# Reading a nanobody interface with a heavy-metal-associated domain

The target is a heavy-metal-associated domain-containing protein from Marinilactibacillus, possibly just one domain of it.

Target sequence: MKQQLTIKGMKCEGCVNNVQQNLASISTVEKVSVDLDNQTADVDSLTGITEEEAQEALAATAYQVTAIQ

Starting nanobody, the binder: QVQLQESGGGLVQAGGSLRLSCAASGSISSFLLSGWYRQAPGKEREFVAGIDNRDRTYYADSVKGRFTISRDNAKNTVYLQMNSLKPEDTAVYYCAVRRAPYPIRVGGTLEIFYYWGQGTQVTVSS

In silico complex, binder last:
Amino acid sequence: MKQQLTIKGMKCEGCVNNVQQNLASISTVEKVSVDLDNQTADVDSLTGITEEEAQEALAATAYQVTAIQ
Amino acid sequence: QVQLQESGGGLVQAGGSLRLSCAASGSISSFLLSGWYRQAPGKEREFVAGIDNRDRTYYADSVKGRFTISRDNAKNTVYLQMNSLKPEDTAVYYCAVRRAPYPIRVGGTLEIFYYWGQGTQVTVSS
């Protein structure tokens, strides 16, 4: 299942790696691709993820999930 | 290094049941997700069922209510109980496990690495 997250607060390439690693720690996530310019993450998962799961994965960070499509 | 051995496949009539087993050479409870995929001839490999390190279970829509995944940590084994089998369930079933994120980058995309078994054939006759 493919979903796009909008993530506020990503400013640099270091942010990209941090977001990728934290989202990939969700057990059903298979691929994470981040677009820094658009402030989005494309997530491919086995069964889909919820906004709550995404926010929990980023809970130790300053980044905020504002939408999931 | 992890080695996975599937068993329990075979030929069964529609409406019947089979139980697949996947024995691991390492501790199965340490994997982030353990589960089953299947591949029918001419089709892509697809997810069937998974159980994570917190015992949460996940199922493809096509098998919900018919298949049950479970894990026995003492035996390092994951099971797939398949009930109400249909001819459409005919495939090679693969056991697979993944660890926490392993940073294999593919063109700026982080992809997850899985360890795979050799597969076991399930054939459902009508």

The site runs from a target helix (Asn17 to Ser25) through a loop (Ile26 to Val29) into a strand (Glu30 to Ser33), with Leu46, Thr47 and Glu56 also involved. Numbering is sequential along each chain and follows no antibody scheme.

All structures and outcomes here are computed, and none is measured. Every change is in the binder, and each variant is compared with the baseline, the best design so far.

## CDR3 along the target's loop and strand

Problem: Does Arg98Met + Thr109Phe make the binder less sticky in the prediction?

Solution: Yes, it is predicted to be less sticky, so the starting design remains the baseline. The binder's Arg98 hydrogen-bonds to the backbone of target Ala24, Ser27 and Val29, while its Thr109 rests on target Ser33. Methionine cannot donate those bonds, and phenylalanine needs more room than threonine. The variant has no reliably modelled placement, and either change could be responsible.

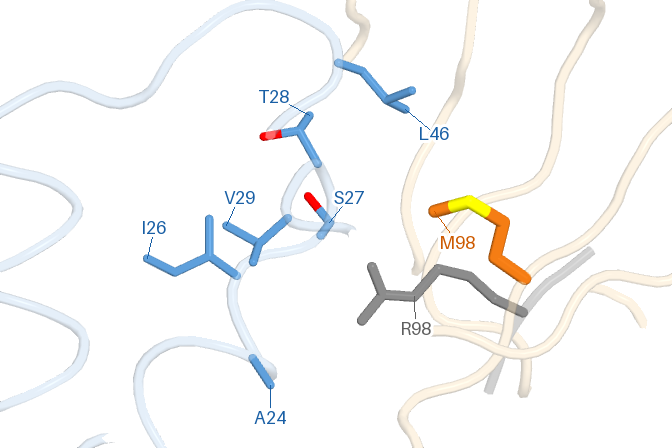
Arg98Met near target Ala24, Ser27 and Val29, with the old side chain gray, the new one orange and target residues blue. Dashes in these pictures mark polar contacts in a single prediction; some don't hold up in repeat predictions, and the text doesn't count them.

Problem: Determine whether predicted binding rises after Thr109Pro + Leu110Ile.

Solution: No, it stays flat. Proline still sits against target Ser33. Isoleucine keeps leucine's packing on target Gln20 and Gln21 and its main-chain bond to Val32, and also reaches Ala24. Elsewhere, binder Pro103 meets target Gln21 and binder Glu111 forms a salt bridge with target Lys31. The extra contacts bring no net gain, and neither change is kept.

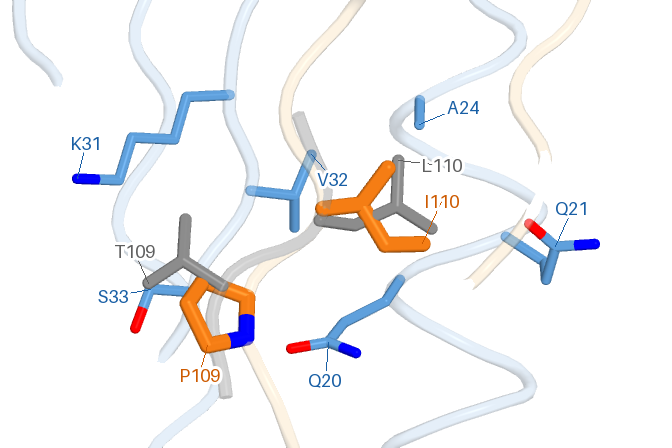
Thr109Pro + Leu110Ile beside target Gln20, Gln21, Ala24, Val32 and Ser33.

Problem: What is the predicted binding outcome of Pro103Val?

Solution: No meaningful shift, so proline stays. Binder Pro103 has no lasting contact with the target, and valine only grazes target Ala24, probably too lightly to matter.

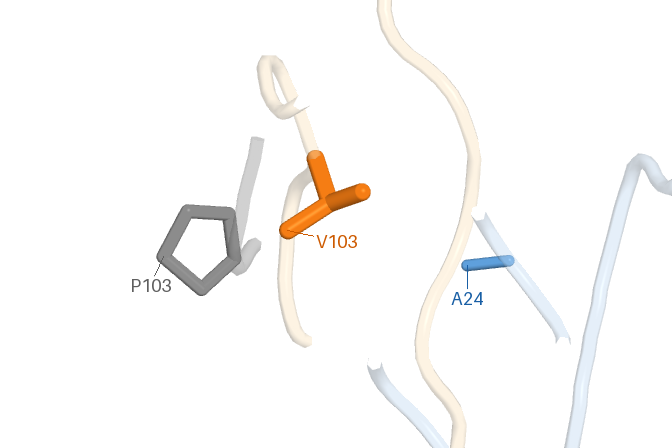
Pro103Val near target Ala24.

Problem: True or false: Gly108Gln + Leu110Val strengthens predicted binding.

Solution: False; it is essentially unchanged, and the baseline stands. Gln108 retains glycine's backbone bond to target Gln20 and adds a main-chain bond to target Val34. The shorter Val110 keeps target Gln20 and Val32 but trades Gln21 for Ala24. Binder Thr109 gains packing on target Lys31 and a hydrogen bond to Ser33. This stretch seems to accept different side chains while its backbone stays paired with the strand.

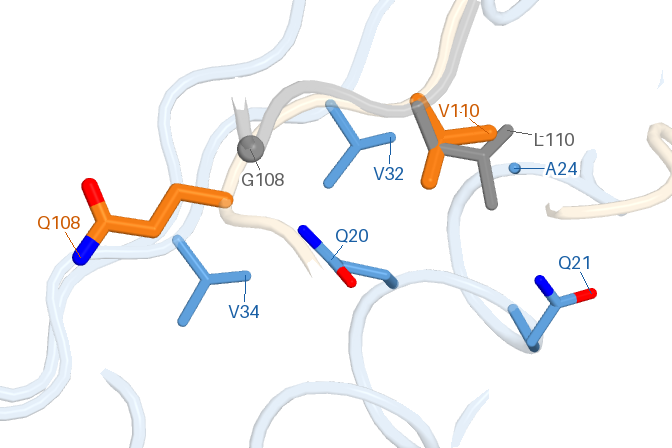
Gly108Gln + Leu110Val with target Gln20, Gln21, Ala24, Val32 and Val34.

## Around target Ser27, Lys31 and the helix

Problem: With Leu32Phe + Glu111Pro, is the binder predicted to become less sticky?

Solution: Yes, less sticky, and the pair is dropped. In the baseline, CDR1's Leu32 lies against target Ser27 and CDR3's Glu111 against target Lys31. The variant yields no trustworthy arrangement to inspect. The aromatic ring might crowd the target loop, or proline might distort the binder's paired backbone, but the two effects cannot be separated.

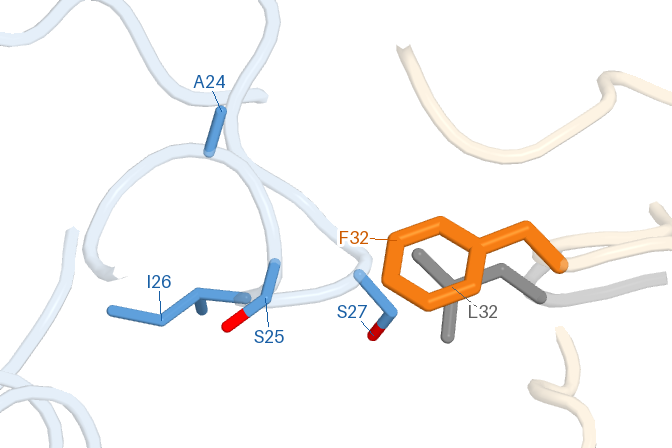
Leu32Phe beside the target segment from Ala24 to Ser27.

Problem: Determine whether Glu111Val raises predicted binding.

Solution: No, it stays flat, and the baseline keeps glutamate. Valine leans on target Lys31 as glutamate does. Lysine has a long hydrocarbon stem, which may explain why an uncharged neighbour serves equally well.

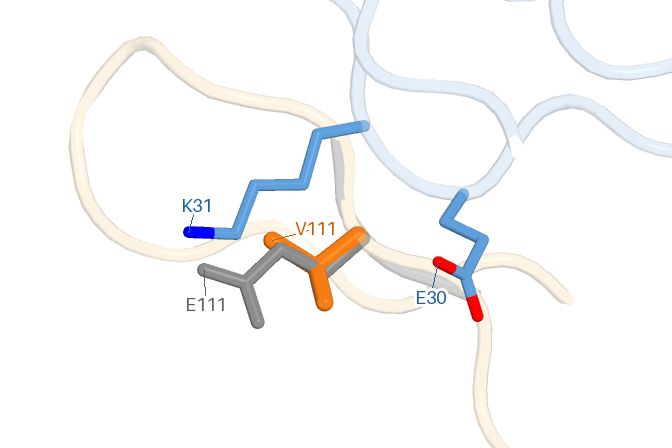
Glu111Val next to target Glu30 and Lys31.

Problem: What happens to predicted binding with Leu32Ala + Leu110Glu?

Solution: There is no meaningful shift, and neither change is adopted. Ala32 loses leucine's contact with target Ser27. Glu110 holds on to target Gln20 but gives up Gln21 and the main-chain bond to Val32, and binder Arg98 loses its bond to target Ala24. New packing of binder Tyr58 on target Ser27 and a salt bridge from binder Glu111 to target Lys31 may compensate.

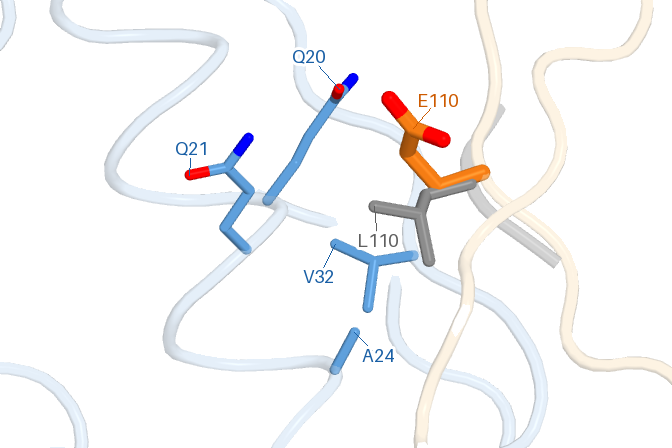
Leu110Glu among target Gln20, Gln21, Ala24 and Val32.

Problem: True or false: Leu110Phe is predicted to strengthen binding.

Solution: False; predicted binding is essentially unchanged, so leucine stays. The ring settles on target Ala24 instead of Gln20 and Gln21, while the main-chain bond to Val32 survives. Target Lys31 gains packing from binder Thr109 and a salt bridge from binder Glu111. A larger hydrophobic group evidently fits without helping.

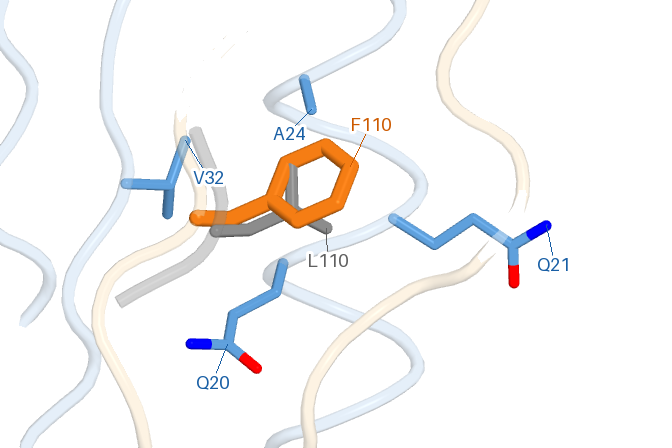
Leu110Phe with target Gln20, Gln21, Ala24 and Val32.

Problem: Does Leu110Gln leave the modelled binder less sticky?

Solution: No, equally sticky, and the baseline holds. Glutamine shifts from target Gln20 and Gln21 to Ala24, preserves the Val32 bond, and comes with the same added Lys31 contacts as phenylalanine. Since polar and aromatic residues behave alike, binder position 110 does not look like a selective hydrophobic pocket.

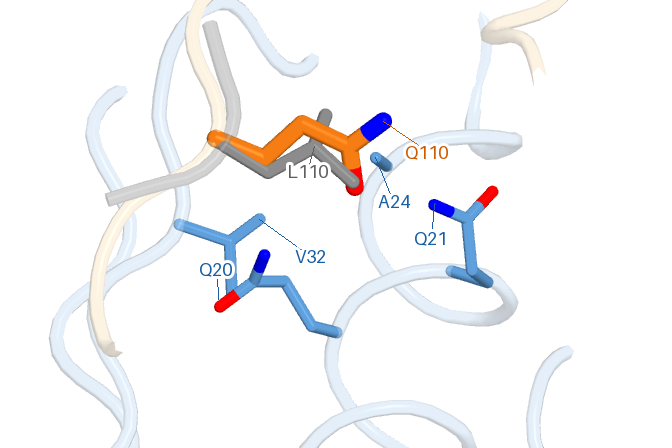
Leu110Gln with target Gln20, Gln21, Ala24 and Val32.

## Target Glu30, Thr28 and the CDR3 loop

Problem: Determine whether predicted binding rises after Ile112Ala.

Solution: Yes, it rises, and Ala112 enters the baseline. Both isoleucine and alanine lie against target Glu30 and share a main-chain hydrogen bond with it, so the contacts do not explain the gain. A methyl group may simply fit more easily beside this charged residue.

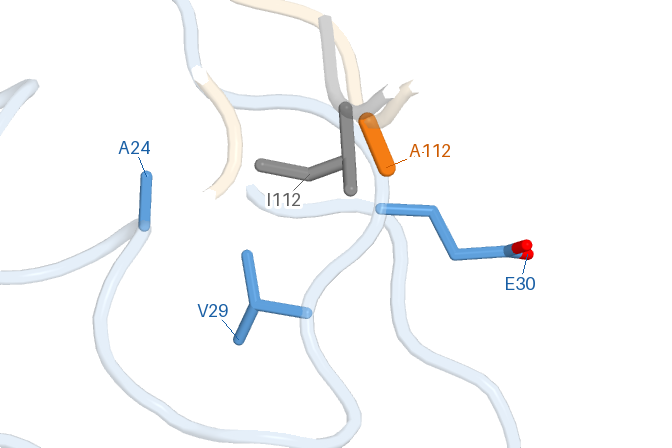
Ile112Ala near target Ala24, Val29 and Glu30.

Problem: What is the predicted outcome for binding of Tyr58His + Glu111Val?

Solution: No meaningful shift, and the pair is not kept. In CDR2, histidine preserves tyrosine's packing on target Thr28 but loses the hydrogen bond to Ser27. Val111 again takes over the contact with target Lys31. The tyrosine's hydrogen bond appears dispensable here.

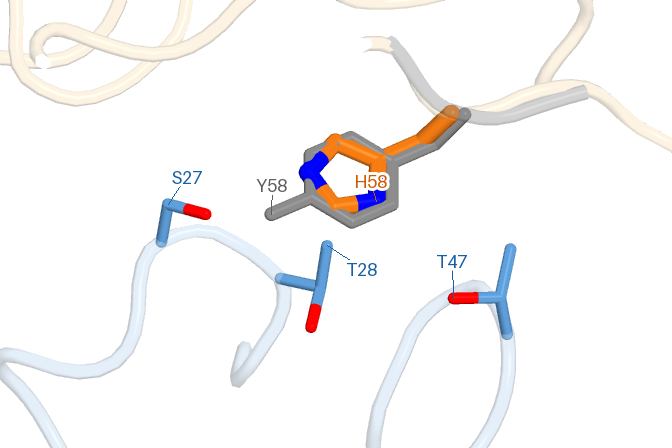
Tyr58His beside target Ser27, Thr28 and Thr47.

Problem: True or false: Tyr102Gly + Pro103Val strengthens predicted binding.

Solution: True, it improves greatly, and both changes join the baseline. Neither CDR3 position holds a persistent target contact before or after, and framework Phe47 even loses its packing on target Thr47. Contacts therefore offer no explanation, though glycine's flexibility and the removal of a proline ring might let the loop relax. Pro103Val alone was neutral on the starting design, but Gly102 is not tested alone, so the credit belongs to the pair.

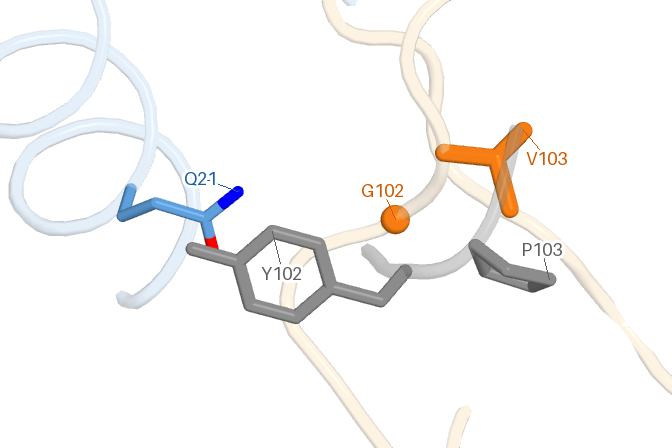
Tyr102Gly + Pro103Val near target Gln21.

Problem: Is the binder predicted to be less sticky with Gly108Leu + Leu110Tyr?

Solution: Yes, far less sticky, so both changes are discarded. Leu108 keeps the backbone bond to target Gln20. Tyr110 keeps target Ala24 and the Val32 bond, but leaves Gln20 and Gln21 to press on Glu30 and Val32. Binder Gly102 now bonds to target Gln21 and binder Ile104 touches both glutamines, while binder Leu33 loses target Ser27.

The pair may push the loop into a less favorable arrangement. Size at either position alone is a poor explanation, since Gln108 and Phe110 were each tolerated on an earlier baseline.

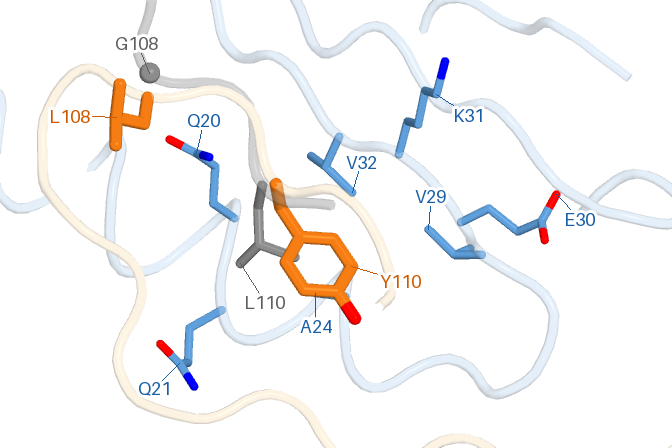
Gly108Leu + Leu110Tyr among target Gln20, Gln21, Ala24, Glu30 and Val32.

## The CDRs around the target's loops and strand

Problem: Determine whether predicted binding rises after Leu33Val + Tyr59Phe.

Solution: No, it stays flat, and the baseline is retained. CDR1's shortened residue 33 now only brushes target Ser27, and CDR2's residue 59 skims target Thr47 with or without its hydroxyl. Binder Arg105 gains a bond to target Asn17. Binder Leu32, Arg98 and Leu110 lose contacts with target Ser25, Ser27 and Ala24, respectively. The interface seems able to absorb these small rearrangements.

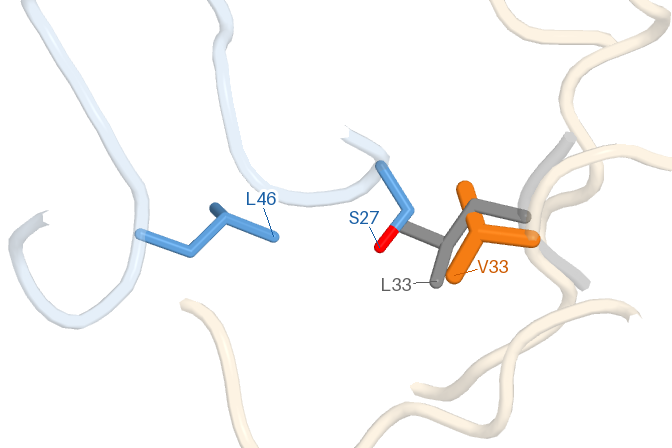
Leu33Val near target Ser27 and Leu46.

Problem: What is the predicted binding outcome of Glu111Val + Phe113Tyr?

Solution: An improvement, and both changes are carried forward. Val111 maintains the packing on target Lys31, residue 113 has no regular target contact in either form, and binder Leu32 loses target Ser25. None of this accounts for the gain. Val111 was neutral on earlier baselines, so the tyrosine hydroxyl, the combination or the altered loop could be responsible.

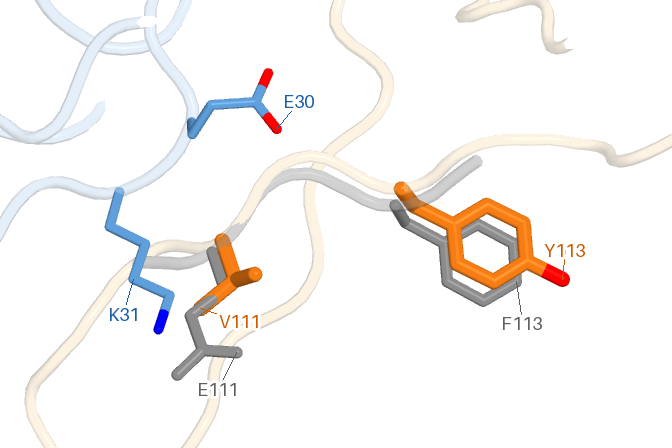
Glu111Val + Phe113Tyr beside target Glu30 and Lys31.

Problem: True or false: Tyr58His + Ala100Gln strengthens predicted binding.

Solution: False; it is essentially unchanged, and neither change is kept. Tyr58 now only rests on target Thr28, which histidine's ring also manages. CDR3 position 100 makes no sustained target contact as alanine or glutamine, so the added amide apparently finds no partner there.

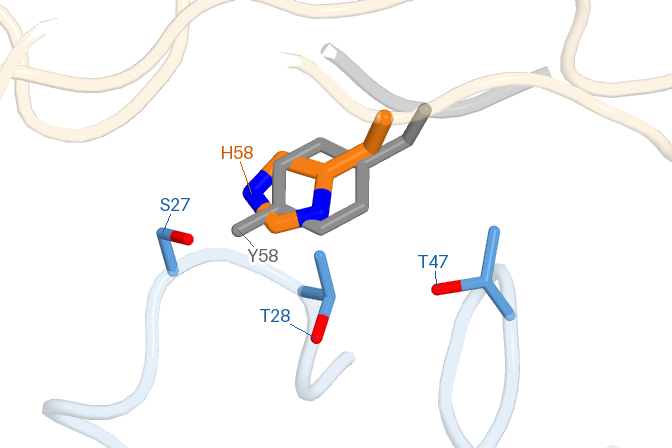
Tyr58His with target Ser27, Thr28 and Thr47.

Problem: Does Arg99Leu make the binder less sticky in the prediction?

Solution: No, equally sticky, and arginine stays. Neither residue engages the target consistently, which probably makes this CDR3 charge expendable. A salt bridge appears between binder Arg54 and target Glu56, without net benefit.

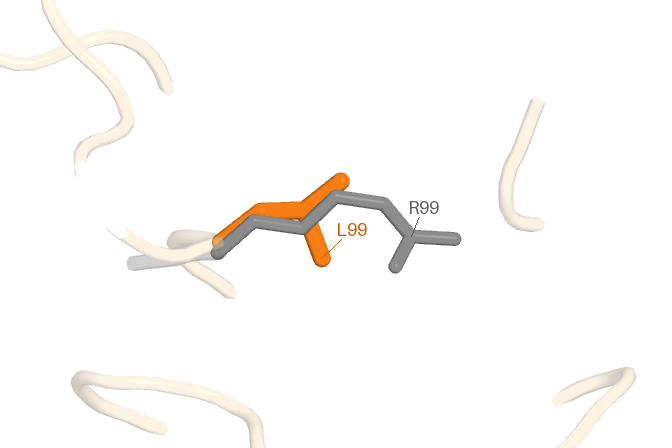
Arg99Leu, with no target residue close enough to be drawn.

Problem: Determine whether Leu32Ser raises predicted binding.

Solution: No, it falls, so leucine is retained. Leu32 packs against target Ser27, whereas the small, polar serine hardly reaches it. Lost packing may contribute but is unlikely to be the whole story, because Ala32 also lost that contact without a penalty, although alongside Leu110Glu and on an earlier baseline.

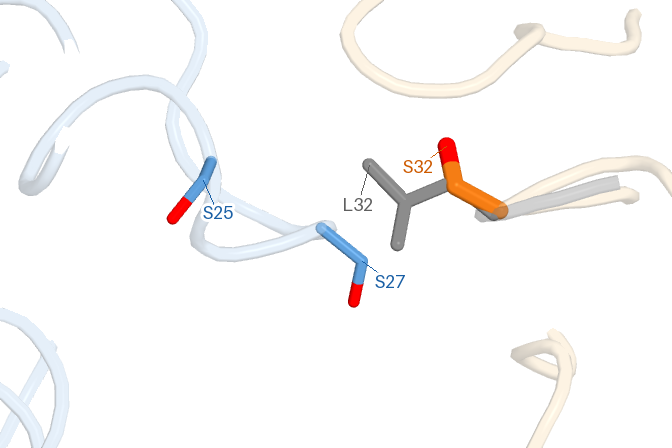
Leu32Ser near target Ser25 and Ser27.

Problem: What does Arg98Tyr do to predicted binding?

Solution: It causes a large reduction and is rejected. Binder Arg98 bonds to the backbone of target Ala24, Ile26, Ser27 and Val29, while tyrosine retains only Ser27. Arginine's guanidinium can donate hydrogen bonds in several directions, which suits the exposed carbonyls where a helix ends. A hydroxyl cannot match that, which likely explains the drop and also fits the weaker prediction for the Met98 variant.

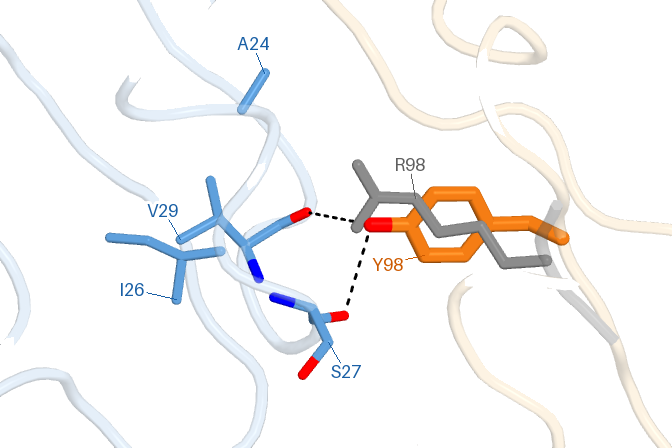
Arg98Tyr facing target Ala24, Ile26, Ser27 and Val29.

## The whole interface

The best design carries Tyr102Gly + Pro103Val + Glu111Val + Ile112Ala + Phe113Tyr. It is predicted to bind far better than the start, with a confidently modelled interface.

Final sequence: QVQLQESGGGLVQAGGSLRLSCAASGSISSFLLSGWYRQAPGKEREFVAGIDNRDRTYYADSVKGRFTISRDNAKNTVYLQMNSLKPEDTAVYYCAVRRAPGVIRVGGTLVAYYYWGQGTQVTVSS

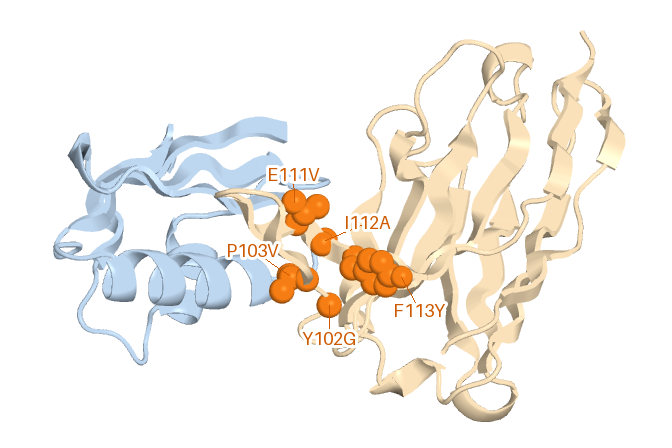
The final complex, with the target pale blue, the binder pale orange and side chains that differ from the start as orange spheres.

The predictions most clearly favor arginine at binder position 98, bonded to the target backbone from Ala24 to Val29. They also retain a CDR3 backbone that pairs with target Val32 through residue 110 and Glu30 through residue 112. Position 112 does better with alanine than isoleucine, 111 needs no charge against target Lys31, and 110 tolerates varied side chains.

Around this core, the favored design keeps Leu32 and Asp52 on target Ser27, a ring at 58 on Thr28, and framework Tyr37 and Phe47 on Leu46. Binder Arg105 and Gly108 bond to target Gln20, and Tyr114 to Glu30. Of these, Tyr37, Phe47, Asp52, Arg105 and Tyr114 are never varied, so their importance is untested. The predictions also favor Gly102 with Val103, and Val111 with Tyr113, although neither pair adds a target contact.

They argue against replacing Arg98, against serine at 32, and against the pairs Phe32 with Pro111 and Leu108 with Tyr110. Extra contacts alone are a poor guide for this target, since every predicted gain comes from CDR3 changes that create none.